Mutational analysis of a nanobody modelled against a SiaC family domain

The starting design was a 122-residue nanobody, set against a largely helical surface of a SiaC family regulatory phosphoprotein domain-containing protein from Persicobacteraceae. All structures and outcomes were computed rather than measured, and reflect how a structure prediction model judged each interface.

Target sequence: MNDFYLKATAKTPEVRFESESGNFLFEGRSILENSVDFYKPLNEWLDSFLEVPTPKIHMDVKFEYFNTSSSKCLVEILRKLEKAHMSGKTKVHVDWYYEEEDEDMLDSGEDFRQIVNFPVQLCMMDDNY

Starting nanobody: QVQLVESGGGLVQAGGSLRLSCAASGSISDFLYIGWYRQAPGKQRELVAVIGSGGGTFYADSVEGRSTISSDNAKNTVYLQLSSLKPEDTAVYYCNALRPAPDDSGILLVYWGQGTQVTVSS

Computed backbone of the complex, before any changes:
Amino acid sequence: MNDFYLKATAKTPEVRFESESGNFLFEGRSILENSVDFYKPLNEWLDSFLEVPTPKIHMDVKFEYFNTSSSKCLVEILRKLEKAHMSGKTKVHVDWYYEEEDEDMLDSGEDFRQIVNFPVQLCMMDDNY
Amino acid sequence: QVQLVESGGGLVQAGGSLRLSCAASGSISDFLYIGWYRQAPGKQRELVAVIGSGGGTFYADSVEGRSTISSDNAKNTVYLQLSSLKPEDTAVYYCNALRPAPDDSGILLVYWGQGTQVTVSS
Repeated sequence: MNDFYLKATAKTPEVRFESESGNFLFEGRSILENSVDFYKPLNEWLDSFLEVPTPKIHMDVKFEYFNTSSSKCLVEILRKLEKAHMSGKTKVHVDWYYEEEDEDMLDSGEDFRQIVNFPVQLCMMDDNY
Repeated sequence: QVQLVESGGGLVQAGGSLRLSCAASGSISDFLYIGWYRQAPGKQRELVAVIGSGGGTFYADSVEGRSTISSDNAKNTVYLQLSSLKPEDTAVYYCNALRPAPDDSGILLVYWGQGTQVTVSS
């Protein structure tokens, strides 16, 4: 199957889900008032991919900002990955990126780490290196 | 602040059944997901089952086929029926809920109960 790719805009993230590698990326901002329509084709792609997934899935979540509509969509995506992981079809790992000053993004990552059955690594983005 | 209170745990023989209840102090229709996790001694907390506000359910493979999650919105309560219990089901069972923050901040509010012990004897 083909890769799923969307170029970033001011209000929507870059999305890159690679079907052969299982490397997944969200990067940028997700601030559409109605995010359901934006994420619908990704969910459809993901449903097909997860019928016979790669042995491993590695997802990088690099949101600078996202709204509540997008948070709900992200939870749905993570639950699909969790089901595949728990079934043994694949092994999922998520790197959750946050800026040092962004306590809300860090707290969200910590909460997800506690409630999903796959590893979530919290990755601080440090401009000072 | 939302409180989650579990009940229905206890000692049961292998092959038996239990029904766990999670009573919420607020409307459960406001949550994105509500459900159950468990933690056995020395192990990580793991998902058991969740039910979404639209009624969609999700089960861990370890309990699929022998568990049912359901909700009663009038009582603000979520139930987990476990059957064909095995000694490996022995754990503290925690209720968990995800609620979107009422603003547009993207924040999800996470709530945990105090847990109820389930012990399955052979």

Residues are numbered sequentially along each chain, without an antibody numbering scheme. The nanobody's CDR3 loop reached from target T68, S71 and K72 to D111, F112 and I115, while CDR1 covered target K72 and V75 and CDR2 met K83. The framework also took part: binder Y37 hydrogen-bonded to target R79 and the I115 backbone, L47 lay against target E82 and M86 with a backbone hydrogen bond to N117, and D61 touched target S87. All mutations were in the nanobody, and each variant was built on and compared with the incumbent, the best design up to that point.

(1) G106W/I107P altered adjacent CDR3 residues. The backbone of G106 had hydrogen-bonded to target T68 and S71, and I107 had rested on target D104. The modelled interface deteriorated, and the nanobody could not be placed reliably. Tryptophan adds bulk, while proline restricts the backbone and removes an amide hydrogen, so either may have disturbed the loop.

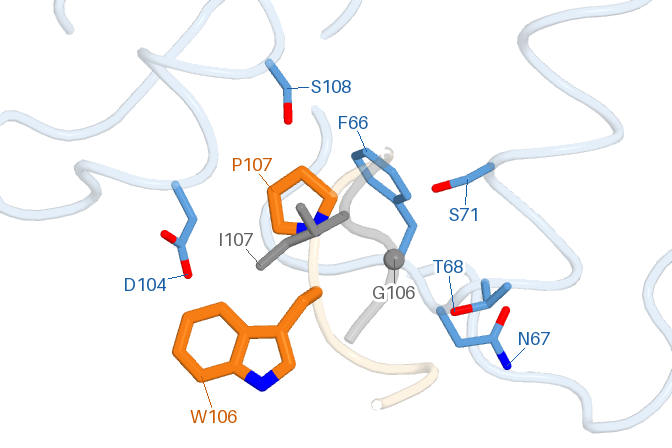
G106W/I107P overlaid on the incumbent's pose near target T68, S71 and D104, with old side chains gray, new ones orange and target residues blue. Here and below, any dashes link polar atoms that lie close in one sampled model; a bond that most other predictions lack is treated as absent in the text.

(2) L98Y/G106I replaced the CDR3 leucine touching target I115 and the glycine bonded to target T68 and S71. Again the modelled interface deteriorated, leaving no dependable pose. Both substitutions at 106 had added a side chain, suggesting a need for glycine's small size or flexibility, although the larger ring at 98 could also have been responsible.

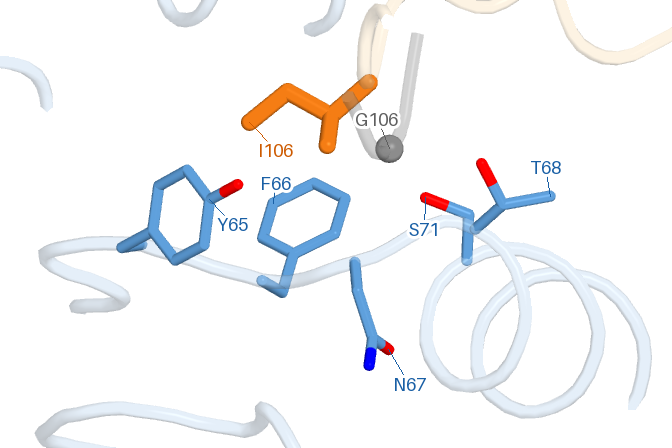
G106I overlaid on the incumbent's pose, with target F66, N67, T68 and S71.

(3) In Y33H/I107F, the CDR1 tyrosine on target V75 became histidine, and the CDR3 isoleucine on target D104 became phenylalanine. The modelled interface was essentially unchanged, and the incumbent stayed. H33 only grazed target V75 and R79, whereas F107 lay against target D104 and S108. A small loss at one site may have offset a small gain at the other, or neither may have mattered much.

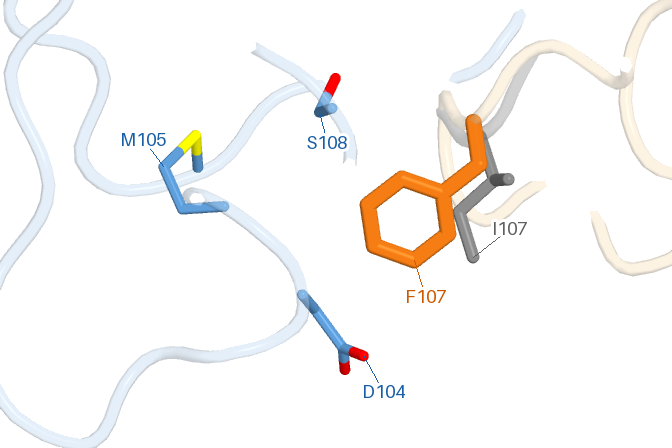
I107F beside target D104, M105 and S108.

(4) Y33F/L98I removed the hydroxyl from the tyrosine on target V75 and shifted the branch point of the leucine on target I115. This pair made the modelled interface deteriorate, and the docking became uncertain. Both mutations preserve hydrophobic character, and Y33 had shown no hydrogen bond to the target, so the contacts do not explain the result.

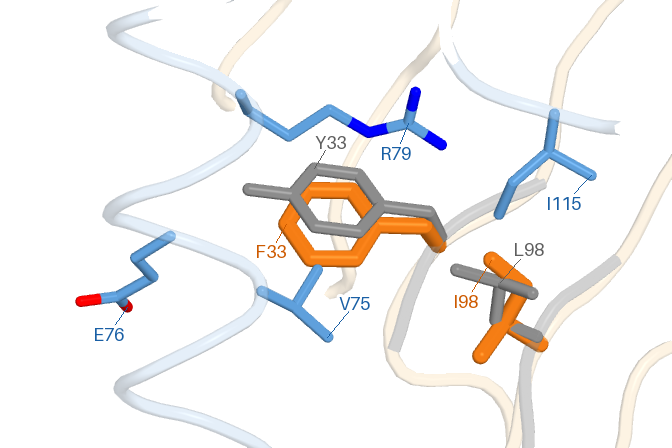
Y33F/L98I overlaid on the incumbent's pose, with target V75, R79 and I115.

(5) Y33N/D104E shortened the residue on target V75 and lengthened the binder's CDR3 aspartate, which had hydrogen-bonded to the backbone of target T68. The modelled interface deteriorated, with no settled placement. Asparagine offers little nonpolar surface to a valine, and glutamate's extra methylene may have carried the carboxylate past its partner.

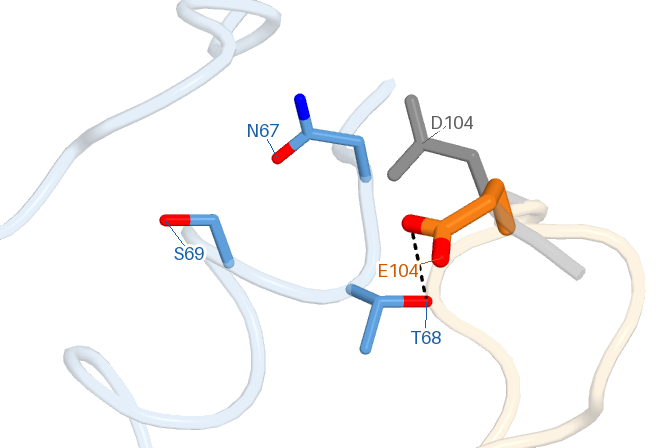
The binder's D104E mutation near target N67, T68 and S69.

(6) Y33L/L98D changed the residues lying on two hydrophobic target side chains, V75 and I115 respectively. Deterioration of the modelled interface followed, and no trustworthy pose emerged. A charged aspartate would be costly to bury against isoleucine, though losing the aromatic ring at 33 may also have contributed.

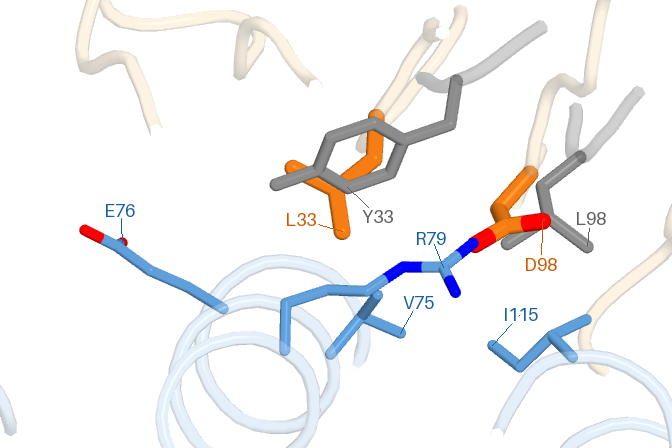
Y33L/L98D with target V75, E76, R79 and I115.

(7) L32I/Y33F was confined to CDR1, where L32 had touched target K72 and V75, and Y33 had shared V75. The modelled interface deteriorated and the orientation was left in doubt. Y33F had now appeared in two unfavorable variants, raising the possibility that the hydroxyl mattered, but the branching of I32 near the backbone might equally have reshaped the loop.

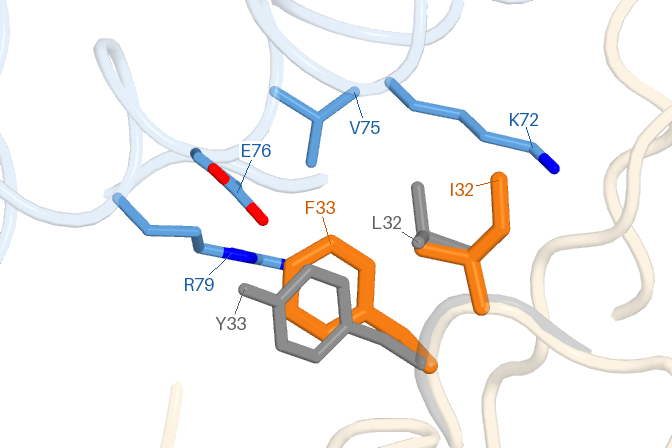
L32I/Y33F overlaid on the incumbent's pose, with target K72, V75 and R79.

(8) P100D/A101Q put polar side chains into CDR3, replacing a proline against target K72 and an alanine that brushed target T68. Here too the modelled interface deteriorated, without a reliable pose. Although aspartate could in principle pair with the lysine, the site may prefer nonpolar contact with its hydrocarbon stem. Glutamine may also have crowded the loop.

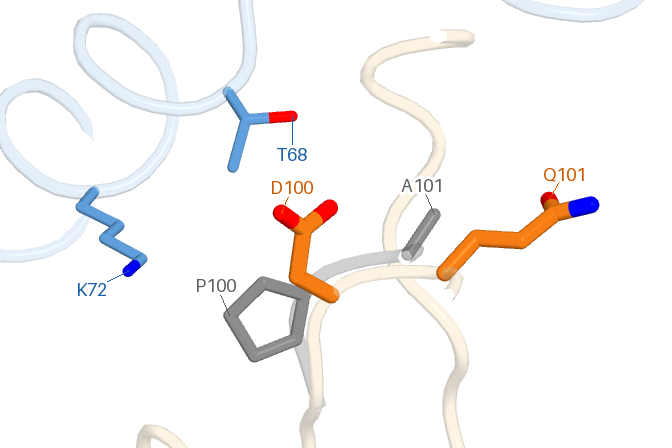
P100D/A101Q overlaid on the incumbent's pose, with target T68 and K72.

(9) F58H/L108I exchanged the CDR2 phenylalanine on target K83 and the CDR3 leucine on target F112. The modelled interface improved, and this variant became the incumbent. H58 contacted target R79 as well as K83, while I108 lay against target S71 and V75. Binder D104 gained contact with target N67 and the binder S105 backbone bonded to target T68, although binder Y37 lost its hydrogen bond to target R79. A polar ring plausibly suits the charged patch better than phenylalanine, but the gain cannot be divided between the mutations.

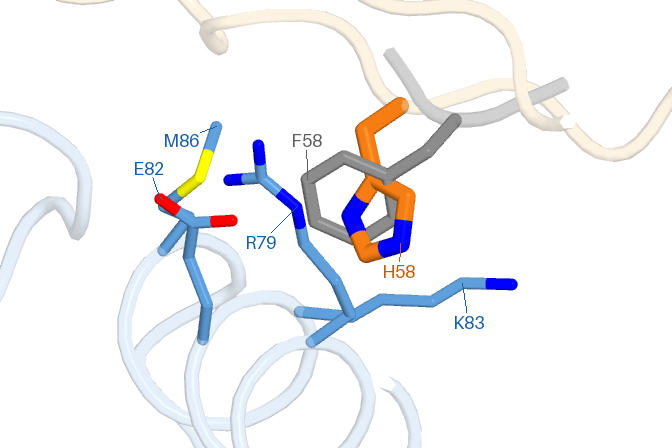
F58H among target R79, E82, K83 and M86.

(10) P100L/V110I enlarged two CDR3 residues, the proline on target K72 and the valine on target D111. With these mutations the modelled interface improved, and both were carried forward. L100 spanned target T68, S71 and K72, and I110 reached target D111, Q114 and I115. Binder I108 moved from target S71 and V75 to D111 and F112, and framework W112 gained a hydrogen bond to target Q114, while binder Y37 ceased to lie against target I115. The larger aliphatic groups probably filled space along the helices more completely.

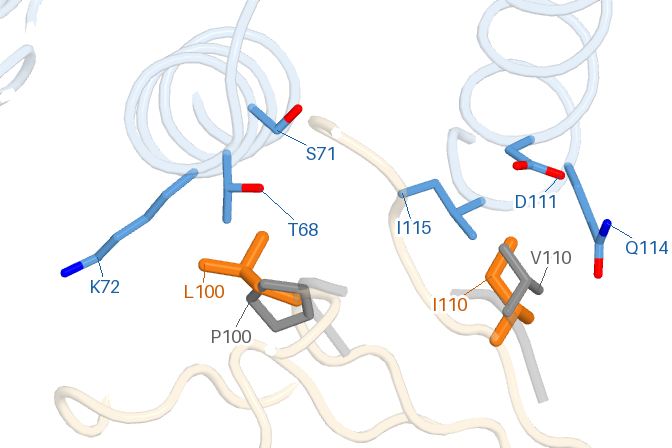
P100L/V110I with target T68, S71, K72, D111, Q114 and I115.

(11) L100I/I110G revisited those positions, changing the leucine across target T68, S71 and K72 and the isoleucine across target D111, Q114 and I115. The modelled interface deteriorated sharply, and no pose could be trusted. Glycine removes the entire contacting side chain at 110, which is the simplest explanation, although isoleucine may also have fitted poorly at 100.

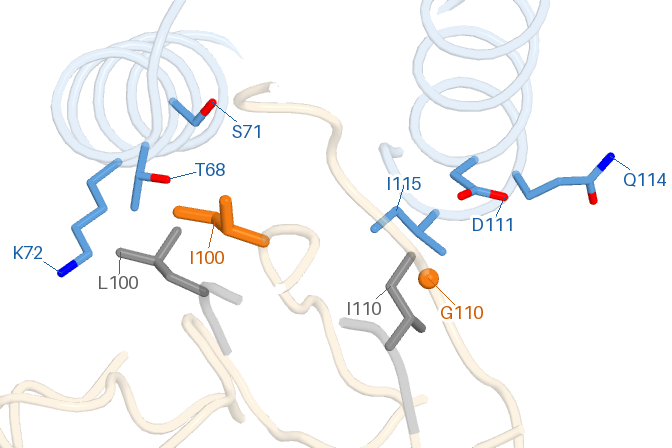
L100I/I110G with target T68, S71, K72, D111, Q114 and I115.

(12) Y33S/S105R replaced the tyrosine, now touching both target V75 and R79, and the CDR3 serine whose backbone bonded to target T68. A large deterioration of the modelled interface resulted, with the nanobody's position unresolved. Serine at 33 would leave much of the ring's footprint uncovered, and arginine at 105 may have been hard to accommodate so close to the target.

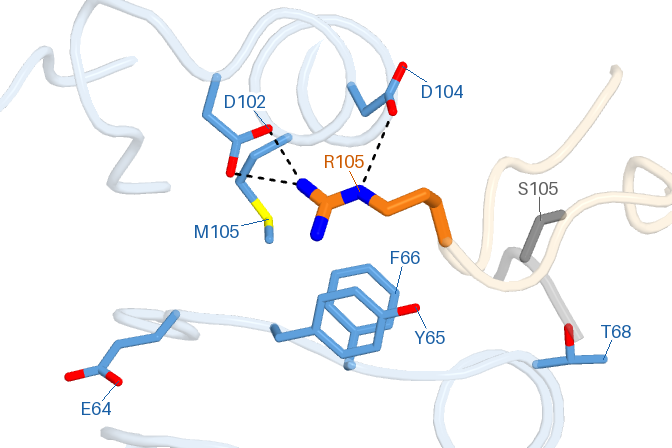
S105R near target Y65, F66, T68 and D104.

(13) Y59T/A101T concerned peripheral residues: Y59 in CDR2 had skimmed target M86, and A101 in CDR3 had skimmed target T68. The modelled interface deteriorated. Each threonine kept the same marginal contact, so the contacts offer no explanation, and an effect on the nanobody's own conformation is possible.

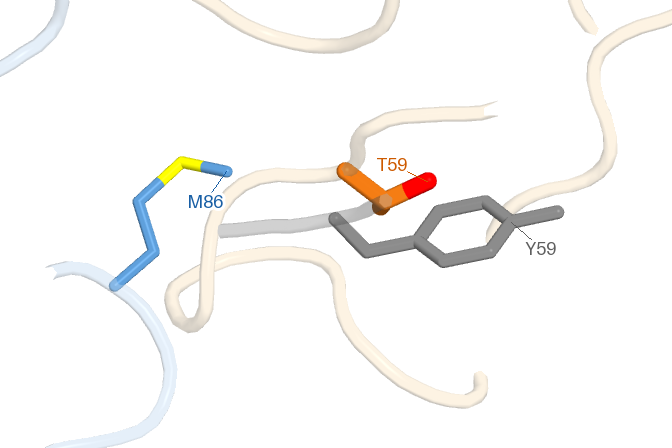
Y59T beside target M86.

(14) V50W/S105N changed a CDR2 valine in faint contact with target R79, together with the serine bonded through its backbone to target T68. The modelled interface deteriorated severely, and the docking was unreliable. Tryptophan may have been too large for the space beside the arginine, or asparagine may have shifted the CDR3 backbone.

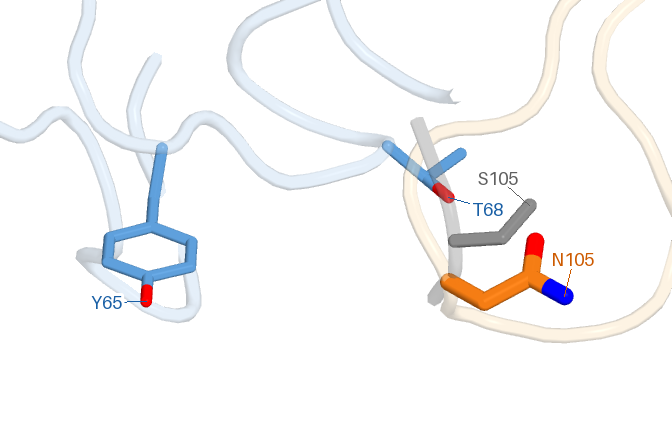
S105N near target Y65 and T68.

(15) L32F/S105F introduced aromatic rings in place of the leucine on target K72 and V75 and the serine at target T68. The deterioration of the modelled interface was again large, and no firm placement was found. Either ring could have crowded a close-fitting part of the interface.

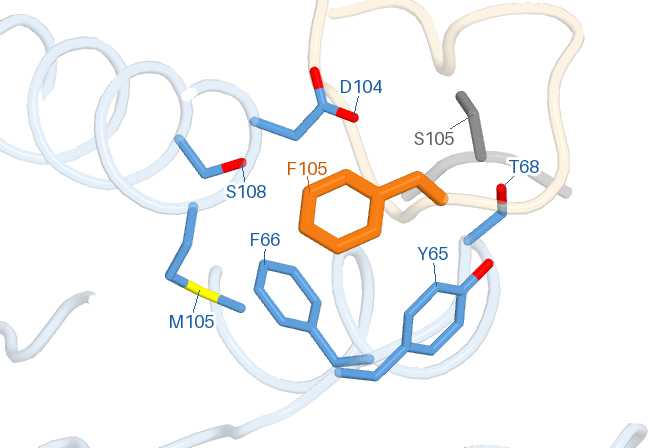
S105F near target Y65, F66, T68 and M105.

(16) Y33H/I110L altered the tyrosine on target V75 and R79 and the isoleucine on target D111, Q114 and I115. The modelled interface deteriorated. L110 kept the same partners, but H33 made only glancing contact. Binder Y37 regained contact with target I115, and the L47 backbone bond to target N117, which had lapsed, reappeared. Thinner coverage by histidine may explain the decline, but Y33H had been tolerated alongside I107F, so leucine's shape at 110 could also have mattered.

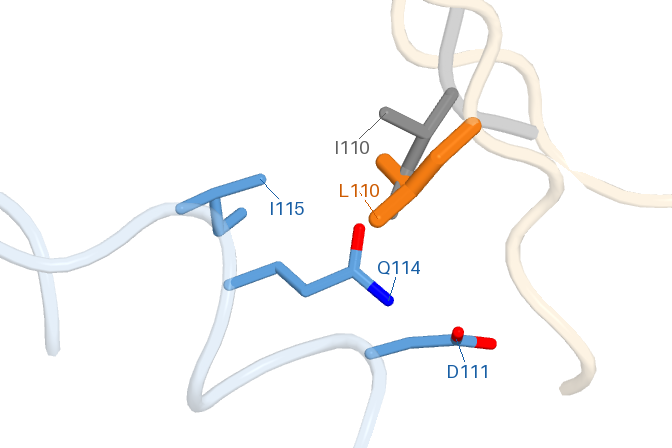
I110L against target D111, Q114 and I115.

(17) D104N/S105I neutralized the binder aspartate touching target N67 and put a branched hydrophobe in place of the serine bonded to target T68. The modelled interface deteriorated steeply, with no credible pose. All four larger residues tried at 105 had accompanied large losses, suggesting that this backbone contact favors a small side chain, although each came with a second mutation.

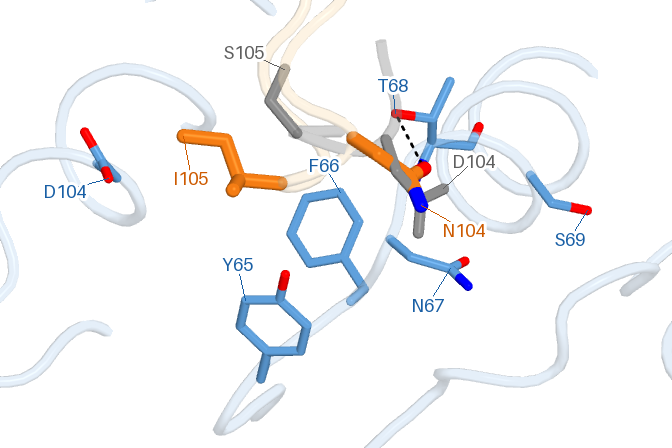
The binder's D104N/S105I mutations near target Y65, N67, T68 and S69.

(18) G52A/L98I added a methyl group to a CDR2 glycine with no consistent target contact and changed the leucine then touching target V75 and I115. The modelled interface improved, making this variant the incumbent. A52 likewise had no regular partner, I98 retained only target I115, and the binder L47 backbone bond to target N117 returned. These contacts do not clearly explain the gain, though alanine may have steadied CDR2. L98I had fared poorly alongside Y33F, so its effect may depend on context, or that earlier loss may have come from Y33F.

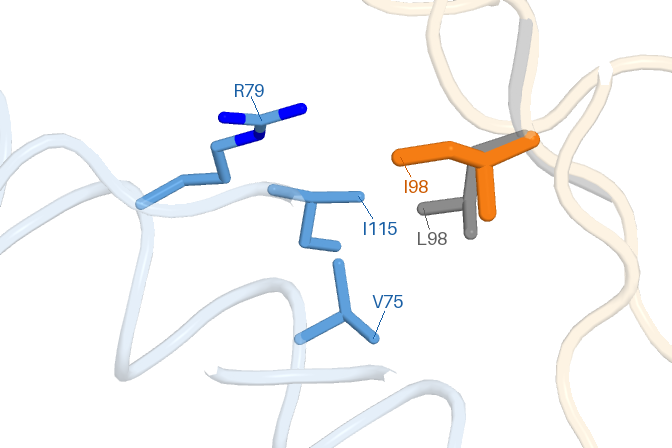
L98I with target V75, R79 and I115.

The best design overall was variant 18, which carried G52A/F58H/L98I/P100L/L108I/V110I. Its modelled interface was greatly improved over the start and was predicted with confidence.

Final nanobody: QVQLVESGGGLVQAGGSLRLSCAASGSISDFLYIGWYRQAPGKQRELVAVIASGGGTHYADSVEGRSTISSDNAKNTVYLQLSSLKPEDTAVYYCNAIRLAPDDSGIILIYWGQGTQVTVSS

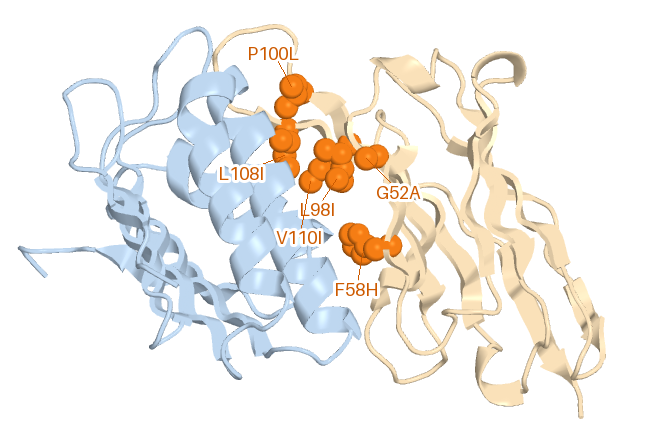
The final complex, with the target pale blue, the binder pale orange and side chains that differ from the start shown as orange spheres.

Against this target, the predictions favored aliphatic CDR3 side chains along the helices: leucine at 100 on target T68 and K72, and isoleucines at 98, 108 and 110 over target D111, F112, Q114 and I115. They also favored keeping S105 and G106 small. In the final model, both backbones and that of binder D103 hydrogen-bonded to target T68, with G106 also reaching target S71.

In CDR1, the favored residues remained leucine at 32 on target K72 and tyrosine at 33 across target V75 and R79. The charged patch appeared to suit a polar ring at 58, where histidine contacted target R79, K83 and M86 and hydrogen-bonded to E82. The framework completed the interface, with binder Y37 bonded to the target I115 backbone, L47 against target E82, M86 and N117, W112 bonded to target Q114, and D61 touching target S87.

The predictions disfavored variants with larger residues at binder positions 105 or 106, aspartate at 98 or 100, glycine at 110 or tryptophan at 50, and no replacement of Y33 accompanied an improvement. Because every mutation was tested in a pair, these preferences remain inferences about individual positions.